Designing an antibody Fv against a MoaD/ThiS family protein

The target is a MoaD/ThiS family protein from Thermoprotei: MIRLHGILREESNTRELIVEGRCLTEVIEKLPESVRKVIMKYSQYLLILVNGKRVYDLTAVLEDNDIVDMIPPAGGGIL

The starting Fv, with its heavy chain (HC) and light chain (LC) each numbered sequentially: VH: QVQLQETGGGLVQPGGSMKISCVTSGFSLSNSFMSWVRQSPGKGLEWVAEIISYEPIETTYYAPSVKGRFTVSRDDSQNMVYLQMNNLRAEDTGIYYCAQDLGNGAIFAYWGQGTTVTVSS VL: DIVLTQTPLTLPVSPGQRATISCRASQSLQTSLGTYLNWYQQKPGQPPKLLVHAVSNLASGVPARFSGSGSGTDFTLTIHPVEPEDFATYYCQQGSRLPATFGGGTKLEIK

All structures and effects on binding here are computed predictions, not measurements.

Following HC I107→Q, in CDR-H3, predicted binding to the target is essentially unaltered. The mutation exchanges a hydrophobic side chain for a polar one, but neither Fv can be placed reliably on the target, so there are no contacts to compare. The starting design remains the reference, the best design so far, on which each new variant is built.

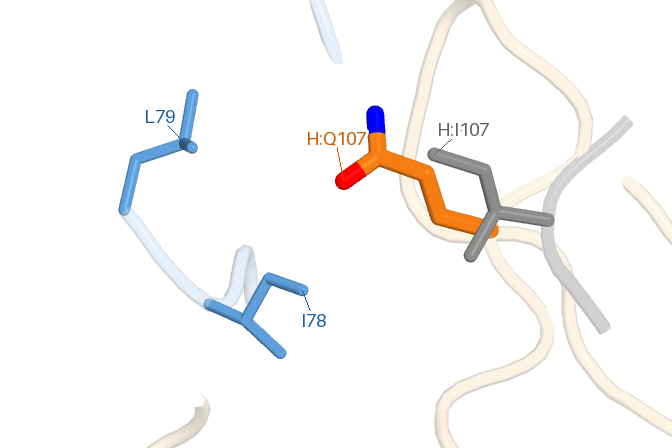
HC I107→Q is shown with target I78 and L79, with the old side chain in gray, the new one in orange and target residues in blue. Here and below, any dashes link polar atoms that lie close in one sampled model; the description keeps to bonds found in a majority of the models.

The variant with HC S32→P, L102→F and I107→Y is predicted to bind less avidly than the reference. Proline restricts the CDR-H1 backbone and two aromatic rings add bulk to CDR-H3, but with the binding mode still uncertain, contacts cannot explain the decline. All three mutations are dropped.

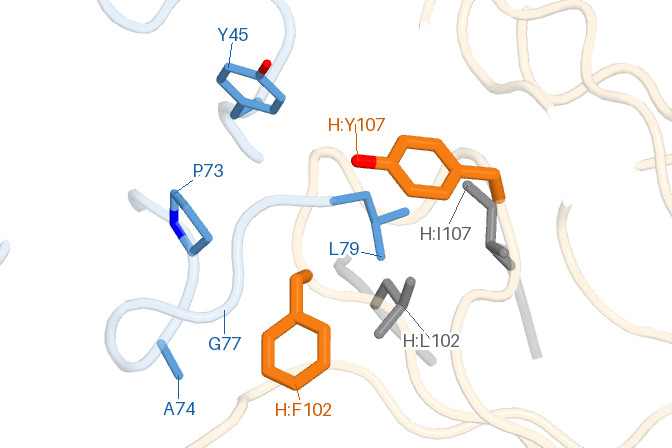
HC L102→F and I107→Y are shown with target Y45, P73, A74, G77 and L79.

Against the target, the variant with HC N104→D and G105→K is predicted to perform on par with the reference. Placing opposite charges side by side in CDR-H3 leaves the complex as poorly defined as before, and the pair is not kept.

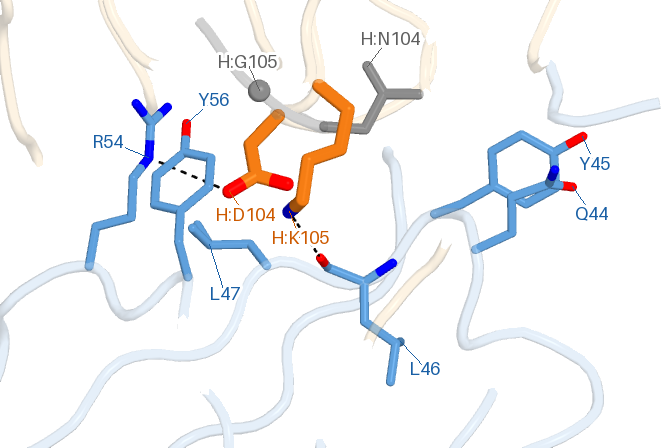
HC N104→D and G105→K are shown with target Q44 to L47, R54 and Y56.

In predicted binding, the variant with HC L102→F and LC Y36→W is improved. A well-defined complex now appears, in which HC F102 rests against the target's terminal L79 and LC W36, in CDR-L1, against target Q44. The larger aromatic surfaces may help seat the Fv. Neither mutation can take the credit alone, and HC F102 was also part of an earlier, poorer variant. The pair joins the reference.

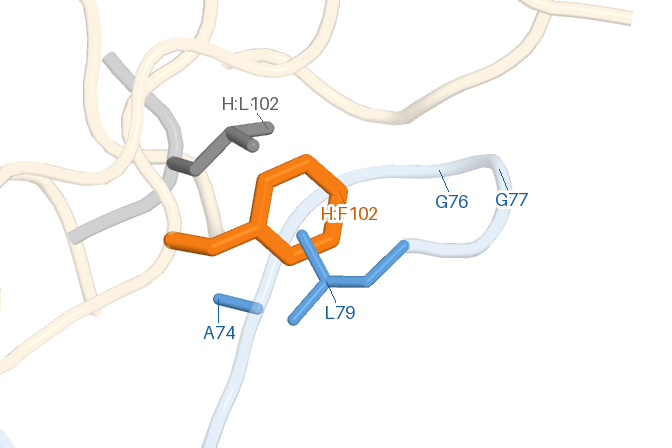
HC L102→F is shown with target A74, G76, G77 and L79.

Following HC I57→F, HC F102→R and LC L33→T, predicted binding is greatly reduced. In the reference, HC I57 of CDR-H2 touches target H5, D69 and I71, HC F102 meets target L79, and LC L33 lies against target I48 and L58. The variant has no dependable placement and is discarded. Putting charged or polar groups against aliphatic side chains is a plausible cause, though the three effects cannot be separated.

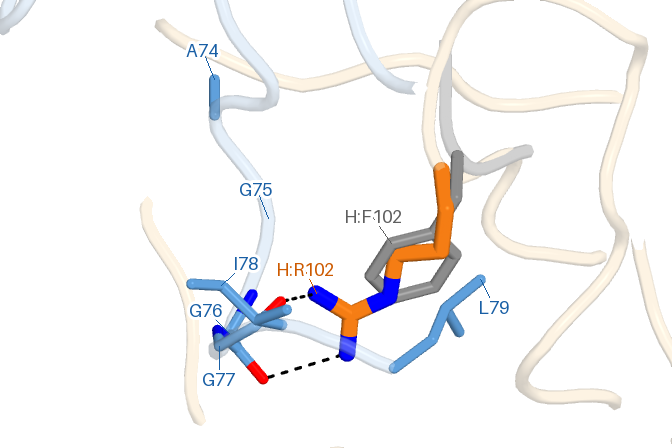
HC F102→R is shown with the target's tail, A74 to L79.

The variant with HC G103→S, HC N104→D and LC L33→F is expected to bind less avidly than the reference. Beforehand, the HC G103 backbone hydrogen-bonds to target R54, HC N104 touches target L46, and LC L33 covers target I48 and L58. Afterwards the binding mode is uncertain. A charge beside a leucine, or a rigid ring where leucine fitted, could be responsible. The reference stands.

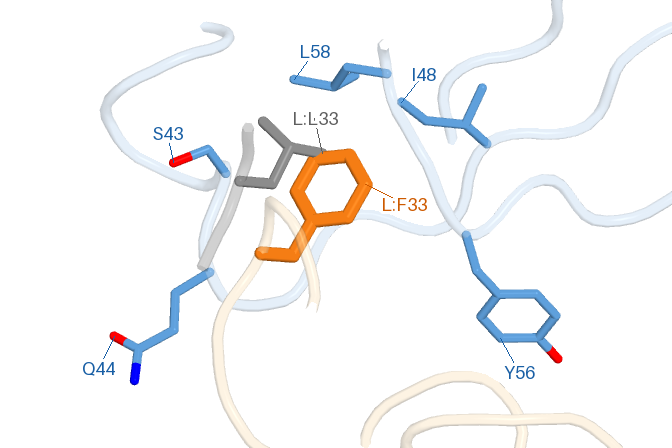
LC L33→F is shown with target S43, Q44, I48, Y56 and L58.

Against the target, the LC S32→D variant is expected to perform on par with the reference. Serine at this CDR-L1 position touches target L58. Aspartate keeps that contact and adds a hydrogen bond to the L58 backbone, but also presses against the negatively charged target D57. Elsewhere, HC Q100 loses its hydrogen bond to the backbone of target G76. Gains and costs may cancel, and serine stays in the reference.

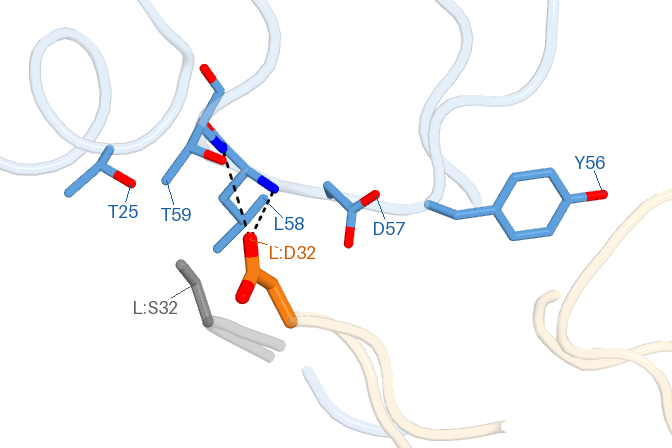
LC S32→D is shown with target T25 and Y56 to T59.

Binding-wise, the HC A106→Y variant is predicted to be improved. Alanine at this CDR-H3 position only grazes target R54, whereas tyrosine lies against the arginine and hydrogen-bonds to it. A flat ring with a polar tip suits arginine, which offers both a broad surface and hydrogen-bond donors, and this probably explains the gain. The mutation is carried forward.

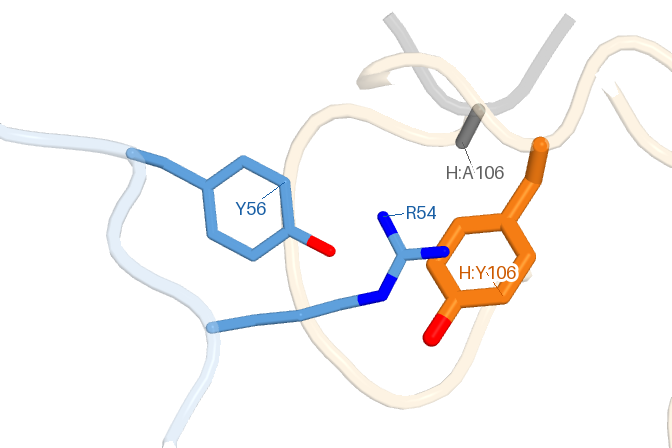
HC A106→Y is shown with target R54 and Y56.

Following HC G103→M together with LC S32→D, predicted binding is enhanced. Where glycine offered only a backbone hydrogen bond to target R54, methionine reaches a hydrophobic cluster of target Y45, P73 and L79. LC D32 again sits by target D57 and bonds to the L58 backbone, and now also pairs backbone to backbone with target Y56.

The surroundings adjust too. LC W36 shifts from target Q44 to Y56, the LC G95 backbone bonds to that same tyrosine, and HC F102 gains a backbone hydrogen bond with target A74. Since the aspartate alone made little difference, methionine is the likelier source of the gain, although the two may cooperate. Both are kept.

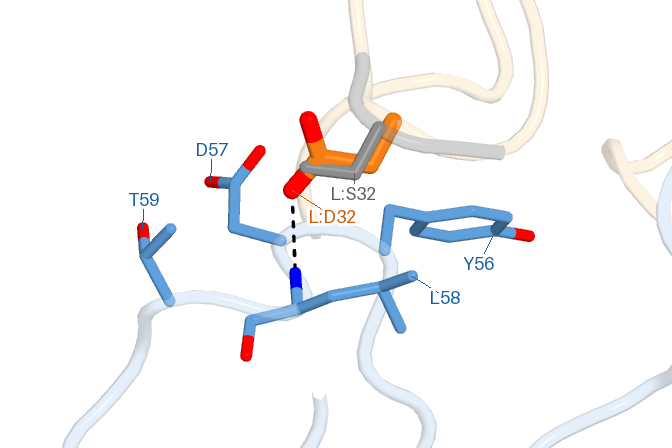
LC S32→D is shown with target Y56, D57, L58 and T59.

The variant with HC F33→Q, P56→Q and I57→V is predicted to bind more avidly than the reference. In CDR-H1, HC F33 touched target L47, I71 and A74, and glutamine retains only L47. In CDR-H2, HC V57 keeps target D69 but gives up H5 and I71. HC Q56 lies against target R3 and bonds to it through its own backbone, where proline had no lasting contact.

Nearby, HC E55 gains salt bridges to target R9 and R15, and HC N104 reaches target L47, while several HC contacts with target G75 and G76 disappear. Removing proline and trimming bulk may let CDR-H2 settle against the arginines, outweighing the lost packing. The three mutations enter the reference as a group.

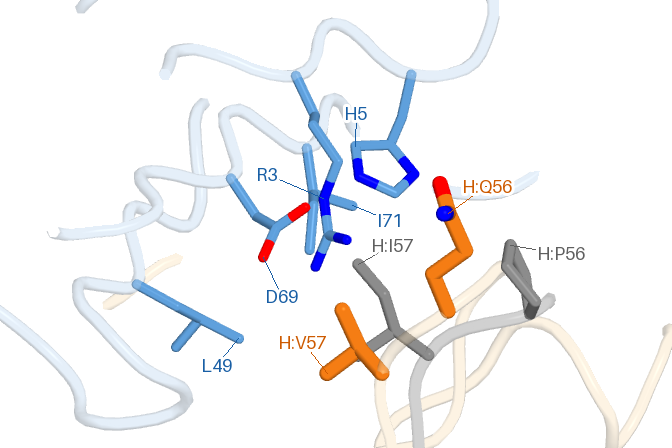
HC I57→V and P56→Q are shown with target R3, H5, L49, D69 and I71.

Against the target, the variant with HC I52→L, T59→E and A109→I is predicted to perform worse than the reference. HC L52 adds target L49 to the existing L47 contact, and HC I109 meets target I78 and L79, where alanine scarcely reached L79. However, HC E59 loses threonine's hydrogen bond to the target G52 backbone. The bonds from HC Q56 to target R3 and from HC Y61 to the target R54 backbone also go, and HC F102 slides from target L79 to I78. The extra packing apparently does not repay these losses, so the variant is set aside.

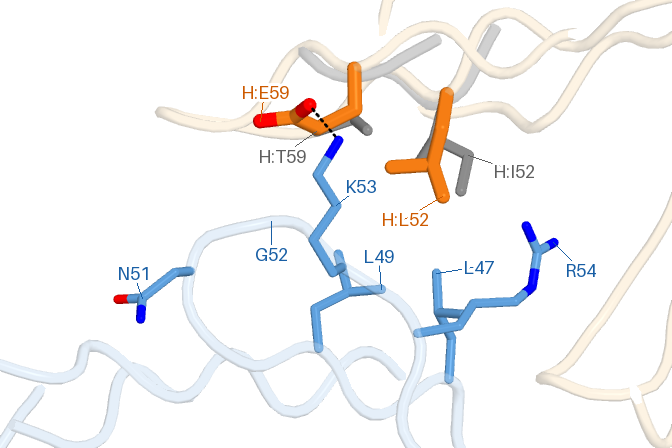
HC I52→L and T59→E are shown with target L47, L49 and N51 to R54.

In modelled binding, the HC M103→G variant is impaired. Glycine makes a backbone hydrogen bond to target R54, but methionine's contacts with target Y45 and L79 vanish, as does the HC Q56 bond to target R3. Other HC residues gain contacts with target R54 and P73, evidently without compensating. This reversal isolates HC position 103 and supports the idea that its hydrophobic side chain matters. Methionine stays.

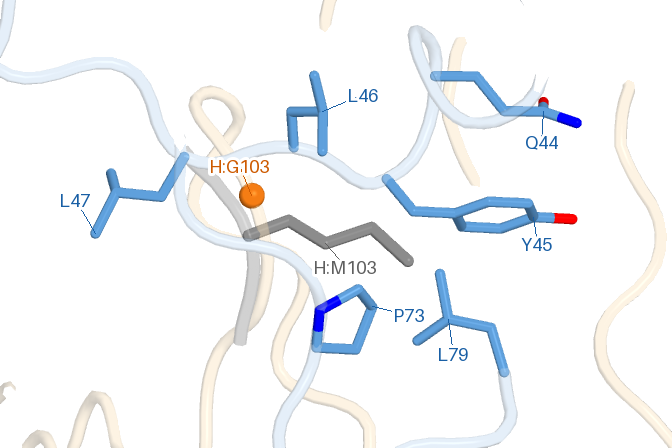
HC M103→G is shown with target Q44 to L47, P73 and L79.

Following LC D32→R, predicted binding is sharply reduced. Charge alone would suggest the opposite, since target D57 is close by. Yet arginine forms no salt bridge and keeps only the contact with target L58, losing the hydrogen bonds to the target Y56 and L58 backbones. HC N104 also loses its hold on target Y56. Serine and aspartate both serve here, so a short polar side chain probably matters more than complementary charge. Aspartate is retained.

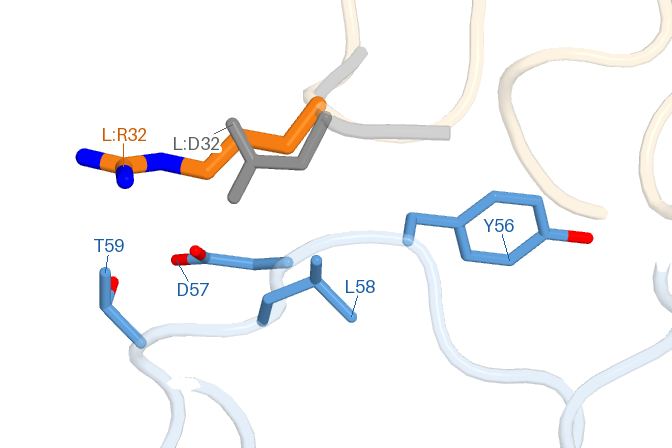
LC D32→R is shown with target Y56, D57, L58 and T59.

The variant with HC N31→E and Y110→N is expected to bind less avidly than the reference. HC position 31, in CDR-H1, only brushes target A74 with either side chain. HC Y110, in CDR-H3, lies along target G77 and I78 and hydrogen-bonds to the I78 backbone, whereas the shorter asparagine makes no consistent contact. Releasing the target's tail is the likelier cause, though neither mutation is tested alone. Neither is kept.

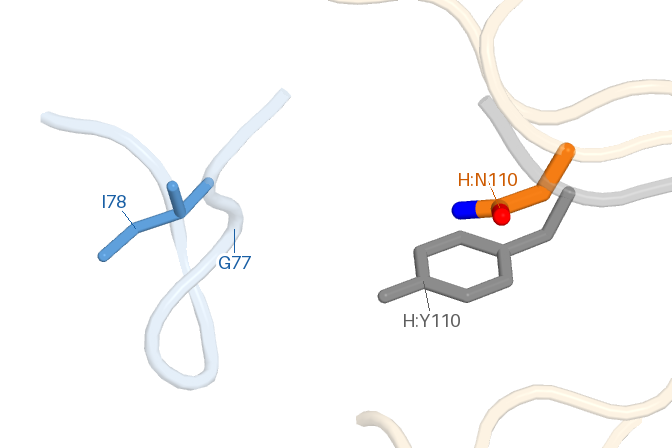
HC Y110→N is shown with target G77 and I78.

Against the target, the HC N104→M variant is predicted to perform better than the reference. Asparagine touches target L47 and Y56 and hydrogen-bonds to the backbones of target I48 and V55. Methionine gives up those side-chain bonds but spreads across target L47, I48, R54, V55 and Y56, while its backbone still bonds to R54 and Y56. HC F27 also regains contact with target G75. A flexible nonpolar chain seems to fill this largely hydrophobic site well enough to outweigh the lost bonds, and the mutation is kept.

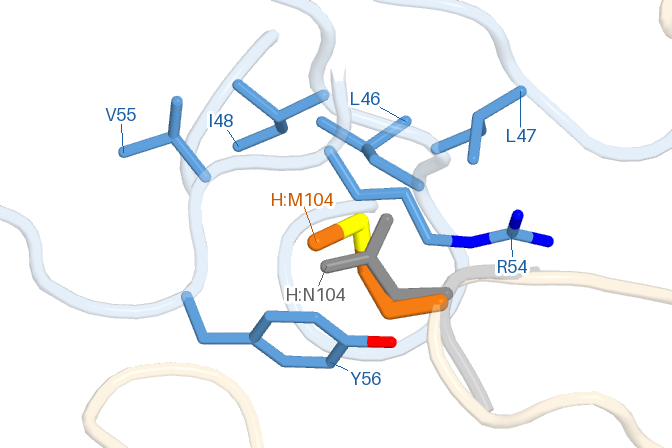
HC N104→M is shown with target L46 to I48 and R54 to Y56.

This last variant is the best overall, with a confidently modelled interface and far better predicted binding than the start. It carries HC F33→Q, P56→Q, I57→V, L102→F, G103→M, N104→M and A106→Y, along with LC S32→D and Y36→W.

Its sequence is: VH: QVQLQETGGGLVQPGGSMKISCVTSGFSLSNSQMSWVRQSPGKGLEWVAEIISYEQVETTYYAPSVKGRFTVSRDDSQNMVYLQMNNLRAEDTGIYYCAQDFMMGYIFAYWGQGTTVTVSS VL: DIVLTQTPLTLPVSPGQRATISCRASQSLQTDLGTWLNWYQQKPGQPPKLLVHAVSNLASGVPARFSGSGSGTDFTLTIHPVEPEDFATYYCQQGSRLPATFGGGTKLEIK

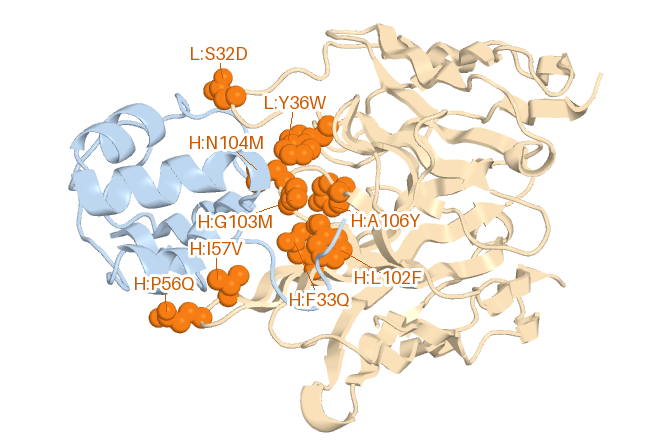
The final complex is shown with the target in pale blue, the Fv in pale orange and the side chains that differ from the start as orange spheres.

For this target, the predictions favor a CDR-H3 rich in hydrophobic and aromatic side chains. The best-supported choices, each tested alone, are methionine at HC 103 against target Y45 and L79, methionine at HC 104 among target L47, I48, V55 and Y56, and tyrosine at HC 106 against target R54. That arginine also forms salt bridges with HC E50 and D101. Aromatic residues at HC 102 and 110 hold the target's tail, though the evidence for them comes from combined mutations.

Around this core, the predictions favor a CDR-L1 that fits closely along target Y56 to L58, with a short polar residue at LC 32, leucine at LC 33 and tryptophan at LC 36. They also favor a CDR-H2 that brings HC E55 to target R9 and R15 and preserves the hydrogen bond from HC T59 to the target backbone. They argue against arginine at LC 32 and glycine at HC 103 and, more tentatively, against charged or small polar replacements at HC 102, HC 110 and LC 33. A nearby charge or an added contact is a poor guide by itself, so each mutation should be weighed against the interactions it displaces.